# Minibinder design against a bacterial HAD domain-containing protein

The target is a HAD domain-containing protein from Bacteria.

Target sequence: MNIIFLDIDGVIQSPRYCVAINETGWLSAFEPAAMHMVQRLVLDAKAKIVISSSWRIGSTDRQLKQLFRCCGFKAIANSFHDDWQTKQINGFCTRRGNEIAEWLNRHPEIENYLILDDDADMLAEQMNNFVKTDPMNGLLLQHYDASRKILGLDGDVNG

Starting binder sequence: SAEELYREARQLAKNPKMRRRVLRLMREVKRIMEELREDVESDEDYEELEQLLARRMIARLRAQ

Folding the sequences together gives this model.
């Protein structure tokens, strides 16, 4: 099973896109190109999504799934893992990488994973699975290409 | 509920420096919800989505 740990701000939502569509609140400005790339990764890798974004705090999976469906991305909404979010770690360490490691420790069956995040707060052992996106522009083609490689897609197709 | 979150937003608007931004974001939530109305199957799903967006509005206002 492949897992995609998905951040939202700086990945599928960005200042550049919000300015372009004049949405100053950044409440639903999911960039279509970024969203289509995530959807393609999910479909091609048969991946499950785990939400690592601050958007998860105080939310339910139903609420987030509904937003993705309404934006036209049903495949993403239908691909949430049953354990759909990383947990906040209350204490002296709040690194994003620690939250992801905690999730992985509860799921030893996971064979491979991808982290999409604009913040470089990952653990050393996670760096080979991490694609750092651009906080101002979000997920770009180079990030999508790196993600395909990490998920083992297209590896031998071009020789 | 979304109503409770809207009340919280109105409390933030008592600060004159916040008022313009609060009114803008509340208007954005309303606009987005109206745009999505035809895509939502049930009143329950509509209410859940509105609560999510109102929560994001509050998070944005408090992050200043």
């Amino acid at each position: 099973m492949n897992i995609i740990f998905l951040d939202i701000d700086g990945v599928i939502q960005s200042p550049r896109y919000c300015v372009a569509i004049n949405e100053t609140g950044w409440l639903s400005a999911f960039e279509p190109a970024a969203m289509h790339m995530v959807q393609r990764l999910v479909l091609d890798a048969k991946a499950k999504i785990v939400i690592s974004s601050s958007w998860r705090i105080g939310s339910t999976d139903r609420q987030l799934k509904q937003l993705f469906r309404c934006c036209g991305f049903k495949a993403i909404a239908n691909s949430f893992h049953d354990d759909w979010q990383t947990k906040q770690i209350n204490g002296f360490c709040t690194r994003r990488g620690n939250e992801i490691a905690e999730w992985l420790n509860r799921h030893p069956e996971i064979e491979n994973y991808l982290i999409l995040d604009d913040d470089a707060d990952m653990l050393a052992e996670q760096m080979n699975n991490f694609v750092k996106t651009d906080p101002m522009n979000g997920l770009l083609l180079q990030h999508y290409d790196a993600s395909r490689k990490i998920l083992g897609l297209d590896g031998d197709v071009n020789g | 509920s979304a109503e409770e979150l809207y009340r919280e937003a109105r409390q933030l608007a008592k600060n004159p420096k916040m008022r313009r931004r609060v009114l803008r974001l509340m208007r954005e939530v309303k606009r987005i919800m109206e745009e999505l109305r035809e895509d939502v199957e049930s009143d329950e799903d509509y209410e859940e989505l509105e609560q999510l967006l109102a929560r994001r509005m509050i998070a944005r206002l408090r992050a200043q």

All structures and binding effects here are computational predictions, not experimental measurements.

## Trial 1: p.Glu48Ala

For binding to the target, p.Glu48Ala is predicted to be harmful. In the binder's third helix, Glu48 lies against target Gln63 and hydrogen-bonds to it. Alanine keeps only a backbone hydrogen bond, and the lost side-chain contact probably accounts for the setback. The starting design stays.

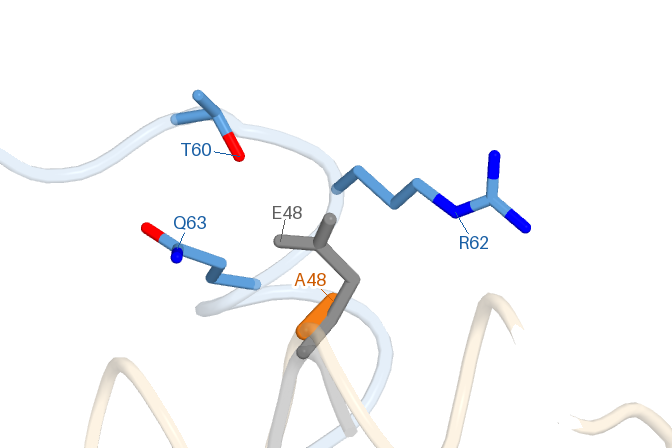
Binder p.Glu48Ala near target Thr60, Arg62 and Gln63, with the old side chain gray, the new one orange and target residues blue. These views use one predicted model apiece and draw its polar contacts as dashes; the text follows the consensus of the predictions, so the two can differ.

## Trial 2: p.Glu48Leu

If the binder is given p.Glu48Leu, it will likely bind the target better. Leucine rests against both Arg62 and Gln63 of the target, with a backbone hydrogen bond to the latter. Taken with the alanine result, this suggests that covering their aliphatic portions matters more than carrying a charge. The replacement is kept.

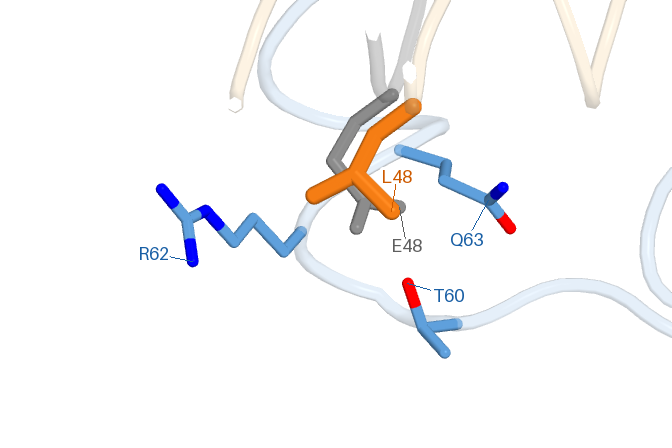
Binder p.Glu48Leu beside target Thr60, Arg62 and Gln63.

## Trial 3: p.Ile32Leu, p.Asp45Gln, p.Leu49Gln and p.Leu53Thr

Carrying p.Ile32Leu, p.Asp45Gln, p.Leu49Gln and p.Leu53Thr, the binder is predicted to be far weaker than the best design so far. Beforehand, binder Ile32 in the second helix and Leu53 in the third both meet target Leu27, while binder Asp45 forms a salt bridge with target Arg62. The variant cannot be placed reliably, so its contacts are unknown. Losing a charge and making two leucine positions polar may both contribute. The set is dropped.

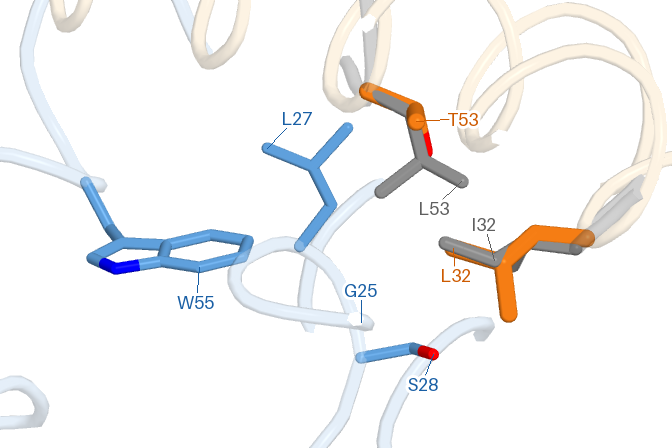
Binder p.Ile32Leu and p.Leu53Thr, overlaid on the earlier pose, with target Gly25, Leu27, Ser28 and Trp55.

## Trial 4: p.Val40Ala

The replacement is p.Val40Ala, and predicted affinity for the target worsens greatly. In this binder loop, valine and alanine alike only graze target Gln66 and Cys70. Elsewhere, binder Arg56 and Arg60 lose hydrogen bonds to the target backbone at Ser54 and Trp26, respectively. The local contacts do not explain so large a drop, and valine stays.

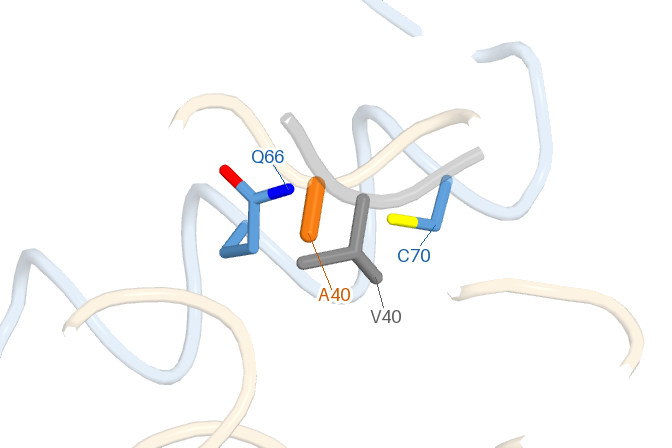
Binder p.Val40Ala with target Gln66 and Cys70.

## Trial 5: p.Glu35Arg, p.Asp39Tyr, p.Val40Ala and p.Leu53Phe

Where p.Glu35Arg, p.Asp39Tyr, p.Val40Ala and p.Leu53Phe are made together, the binder's predicted affinity climbs steeply. Binder Leu53 reaches only target Leu27, whereas Phe53 also meets Phe30, Trp55 and Leu67, a hydrophobic group well suited to an aromatic ring. In the binder's second helix, Tyr39 keeps the aspartate's contact with target Cys70, and Arg35 brushes target Ser28 where glutamate had no steady partner.

Phe53 is a plausible contributor, but this trial does not separate the replacements. All four go forward, including Ala40, despite its poor showing alone.

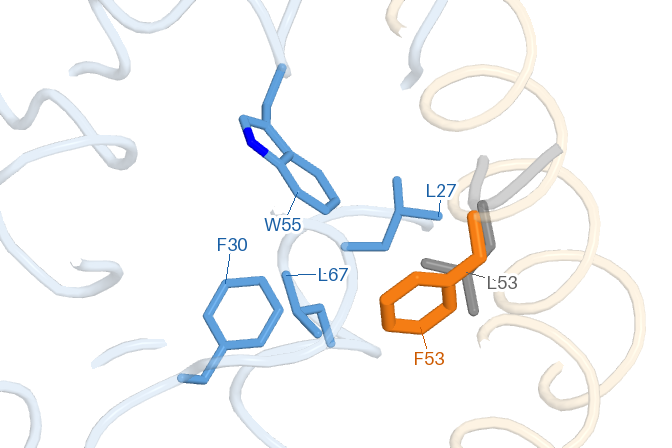
Binder p.Leu53Phe among target Leu27, Phe30, Trp55 and Leu67.

## Trial 6: p.Glu28Gln, p.Asp45Gly, p.Leu48Glu and p.Arg55Gln

For binding to the target, combining p.Glu28Gln, p.Asp45Gly, p.Leu48Glu and p.Arg55Gln is predicted to be very harmful. Binder Glu28 hydrogen-bonds to Gly25 and Ser28 in a target loop that glutamine only skims. Target Arg62 loses both its salt bridge with binder Asp45 and its packing against Leu48. Binder Gln55 does preserve the hydrogen bond to the backbone of target Gly58. The cost may be shared among several changes, and none is kept.

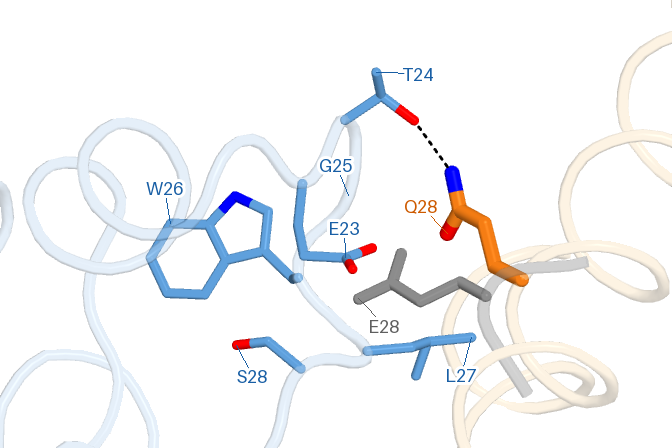
Binder p.Glu28Gln beside target residues Glu23 through Ser28.

## Trial 7: p.Glu28Tyr

If the binder is given p.Glu28Tyr, it is expected to bind the target much worse. Tyrosine removes a negative charge close to target Glu23, but it merely leans on target Thr24 and gives up the hydrogen bonds to Gly25 and Ser28. A carboxylate's ability to accept hydrogen bonds from this loop seems to outweigh the nearby repulsion. Binder Glu28 stays.

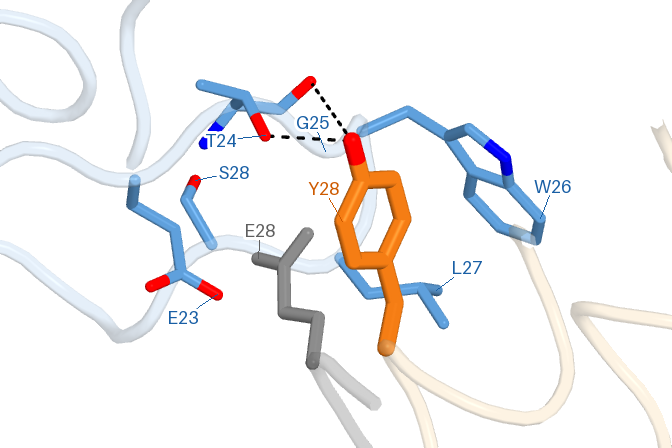
Binder p.Glu28Tyr with the target stretch from Glu23 to Ser28.

## Trial 8: p.Arg60His

Carrying p.Arg60His, the binder is modelled as much weaker than the best design so far. Late in the binder's third helix, Arg60 forms a salt bridge with target Asp9 and hydrogen-bonds to the target backbone at Gly25 and Trp26. Histidine retains only the packing against Trp26, probably because it is shorter and mostly uncharged. Arginine is retained.

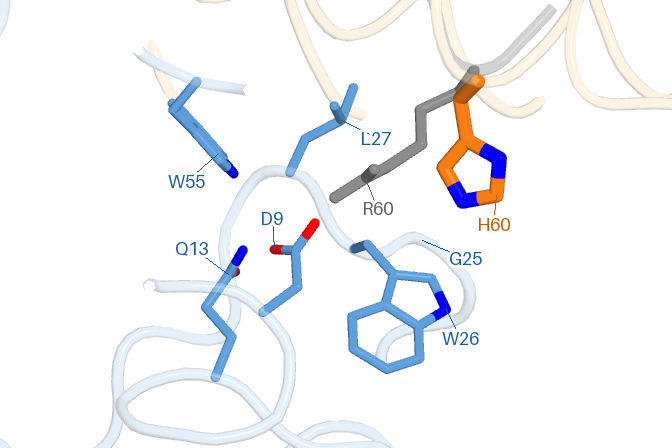
Binder p.Arg60His near target Asp9, Gln13, Gly25, Trp26, Leu27 and Trp55.

## Trial 9: p.Phe53Ile

With p.Phe53Ile, computed affinity for the target worsens. Isoleucine still touches target Leu27 but no longer reaches Phe30, Trp55 or Leu67. This single replacement supports a role for binder Phe53, which stays: hydrophobicity alone appears insufficient without the ring's reach and broad face.

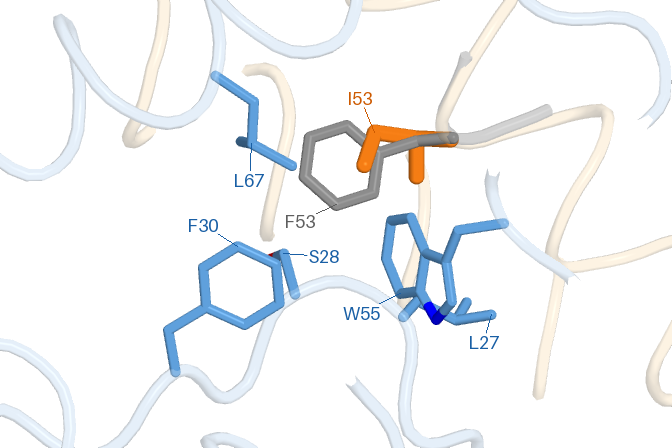
Binder p.Phe53Ile among target Leu27, Ser28, Phe30, Trp55 and Leu67.

## Trial 10: p.Arg35Met

Where p.Arg35Met is made, the binder's predicted affinity falls sharply. Binder Arg35 has only a glancing contact with target Ser28, and methionine has no lasting contact at all. Elsewhere, binder Leu49 loses its packing against target Cys70. The positive charge may matter, but the contacts do not account for the size of the effect. Arg35 remains.

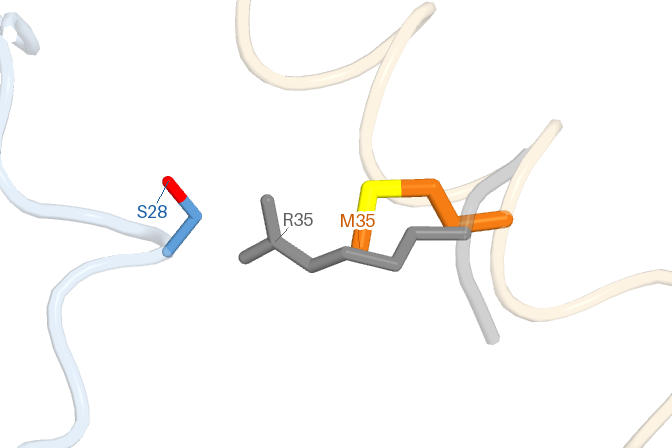
Binder p.Arg35Met with target Ser28.

## Trial 11: p.Val29Trp

For binding to the target, p.Val29Trp is computed to be very harmful. Val29, in the binder's second helix, lightly touches target Leu27, while tryptophan finds no steady partner. Contacts shift around it, with target Leu27 losing binder Leu25 and gaining Tyr39. The bulky ring may disturb how the helices sit, and it is not adopted.

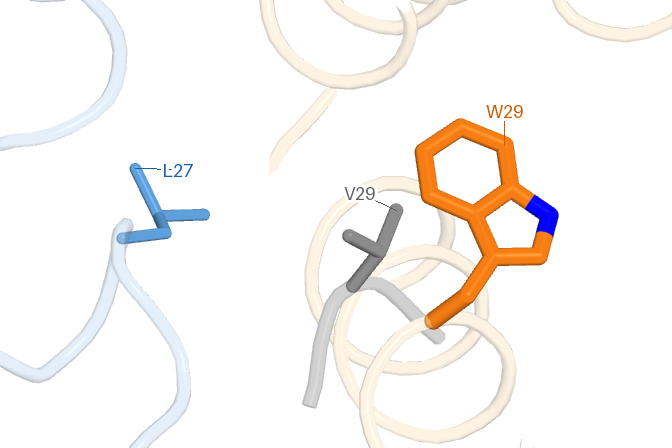
Binder p.Val29Trp with target Leu27.

## Trial 12: p.Arg56Phe

Given p.Arg56Phe, the binder is expected to bind the target far worse. From the binder's third helix, Arg56 lies along target Ser54 and Trp55 and hydrogen-bonds to the serine's side chain and backbone. Phenylalanine cannot supply those bonds, a likely reason for the loss, although the variant has no dependable pose to inspect. Arg56 stays.

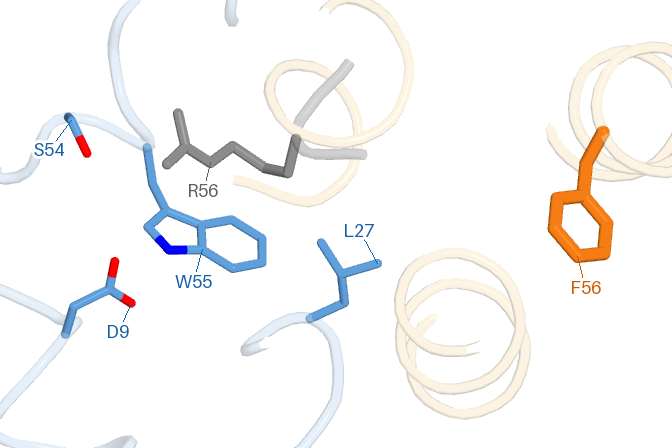
Binder p.Arg56Phe, superimposed on the earlier pose, with target Asp9, Leu27, Ser54 and Trp55.

## Trial 13: p.Leu52Val

Carrying p.Leu52Val, the binder is predicted to be much weaker than the best design so far. Midway along the binder's third helix, Leu52 nestles among target Trp55, Gln63, Leu64 and Leu67. Valine loses Leu67, and farther away binder Glu28 loses a hydrogen bond to target Ser28. Leucine's extra length appears necessary to fill this site, and it is retained.

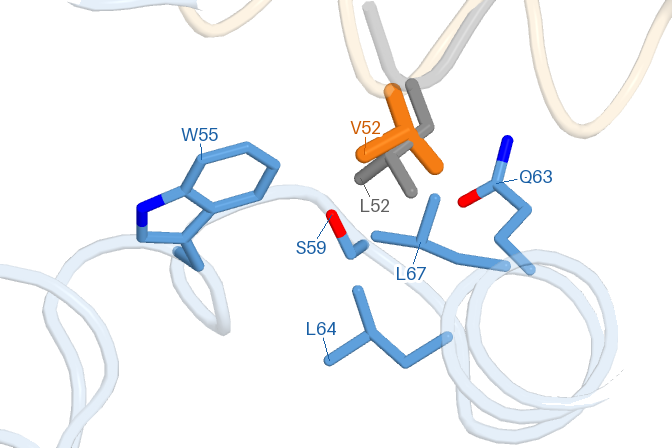
Binder p.Leu52Val among target Trp55, Ser59, Gln63, Leu64 and Leu67.

## Trial 14: p.Leu48Ala

The replacement is p.Leu48Ala, and modelled affinity for the target worsens greatly. Alanine keeps the backbone hydrogen bond to target Gln63 but no longer packs against it or Arg62. The salt bridge from binder Glu44 to target Arg62 also disappears. As in the first trial, a methyl group seems too small for this surface. Binder Leu48 stays.

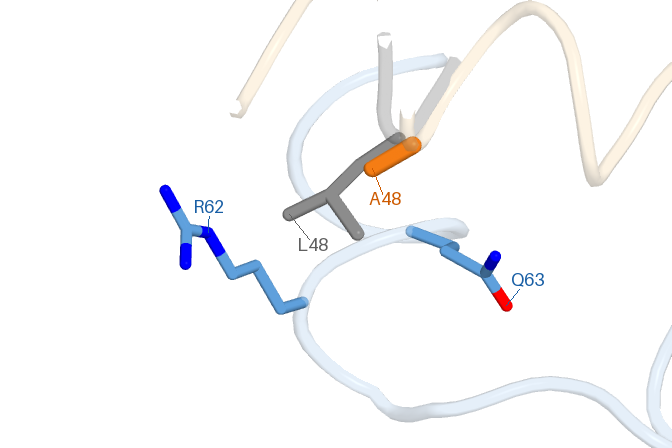
Binder p.Leu48Ala beside target Arg62 and Gln63.

## Trial 15: p.Leu36Phe

Where p.Leu36Phe is made, the binder's predicted affinity climbs. In the binder's second helix, Leu36 meets only target Cys70, whereas phenylalanine spans Leu67, Cys70 and Cys71. Wider coverage of this nonpolar helical face probably explains the gain. Elsewhere, binder Glu41 gains a salt bridge with target Arg69, while binder Leu48 stops packing against target Gln63. The replacement is carried forward.

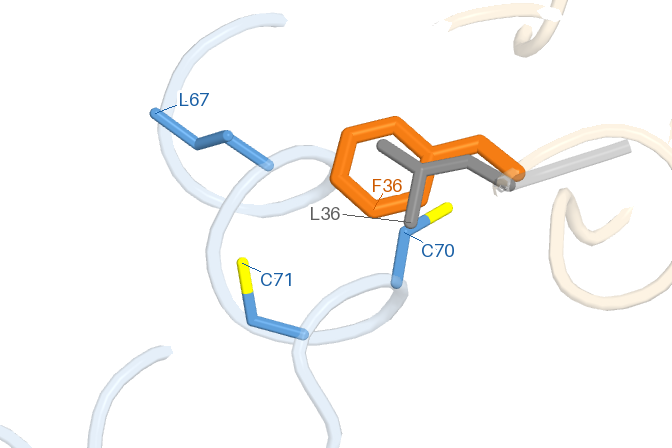
Binder p.Leu36Phe with target Leu67, Cys70 and Cys71.

## Trial 16: p.Phe53Ile

For binding to the target, p.Phe53Ile is again predicted to be harmful, now with binder Phe36 present. This time isoleucine keeps target Trp55 and loses Leu27, Phe30 and Leu67. Across both backgrounds, it seems able to reach only part of the cluster that phenylalanine bridges. Binder Phe53 remains.

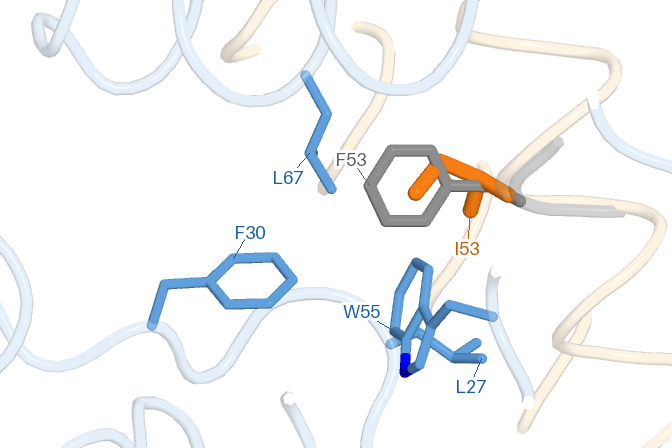
Binder p.Phe53Ile with target Leu27, Phe30, Trp55 and Leu67.

## Trial 17: p.Tyr39Phe

If the binder is given p.Tyr39Phe, it is expected to bind the target about as well as before. Either ring rests on target Cys70, which suggests that the hydroxyl adds little. The best design so far keeps its tyrosine.

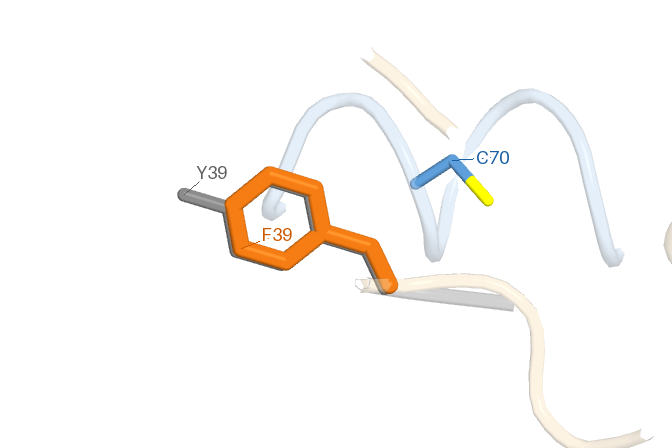
Binder p.Tyr39Phe beside target Cys70.

## Trial 18: p.Leu25Ala, p.Ala40Tyr, p.Asp45Asn and p.Arg60His

Carrying p.Leu25Ala, p.Ala40Tyr, p.Asp45Asn and p.Arg60His, the binder is predicted to be far weaker than the best design so far. Binder Asn45 and His60 lack the salt bridges to target Arg62 and Asp9, respectively. Binder Ala25 trades the leucine's contacts with target Gly25 and Leu27 for Trp26, and binder Tyr40 has no stable partner. Since p.Arg60His is very damaging alone, it probably contributes here. The set is dropped.

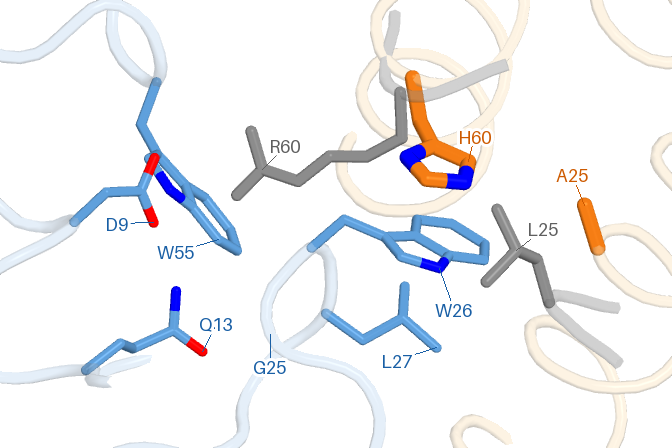
Binder p.Arg60His and p.Leu25Ala near target Asp9, Gln13, Gly25, Trp26, Leu27 and Trp55.

## The final design

The best design overall comes from trial 15 and is predicted to bind far better than the starting design, with a confidently modelled interface. It carries p.Glu35Arg, p.Leu36Phe, p.Asp39Tyr, p.Val40Ala, p.Glu48Leu and p.Leu53Phe.

Final binder sequence: SAEELYREARQLAKNPKMRRRVLRLMREVKRIMERFREYAESDEDYELLEQLFARRMIARLRAQ

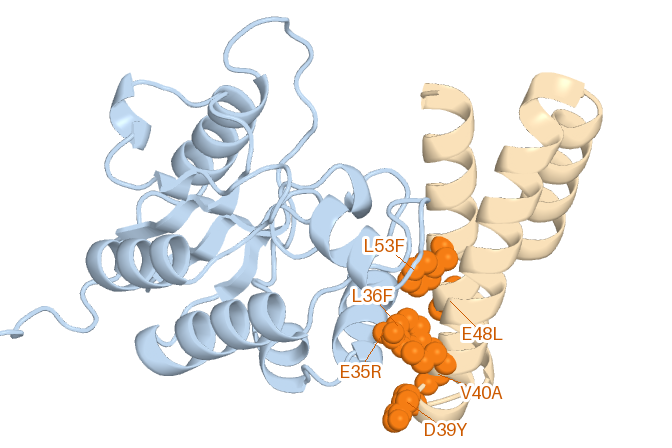
The whole final complex, with the target pale blue, the binder pale orange and side chains that differ from the start as orange spheres.

## What this target wants from a binder

The predictions favor broad hydrophobic coverage around target Leu67. On the binder, that means Phe53 to reach target Leu27, Phe30 and Trp55 as well, Phe36 to extend over target Cys70 and Cys71, and Leu52 to fill the space by target Trp55 and Leu64. Leucine is also preferred at binder position 48, beside target Arg62, while tyrosine and phenylalanine serve about equally at position 39.

Around that core, the predictions favor charged side chains with specific polar partners. Binder Glu28 hydrogen-bonds to target Gly25 and Ser28, binder Arg56 to target Ser54, and binder Arg60 to the target's loop backbone while pairing with Asp9. Binder Arg35 is worth keeping, though its role is unclear. Binder Glu44 and Asp45 complement target Arg62, but neither is tested alone.

The changes to avoid in the binder, by these predictions, are smaller side chains at positions 48, 52 and 53, rings in place of the charged groups at 28, 56 and 60, and tryptophan at 29. Light contact does not make a position safe to change: single replacements at 29, 35 and 40 each bring a large predicted loss.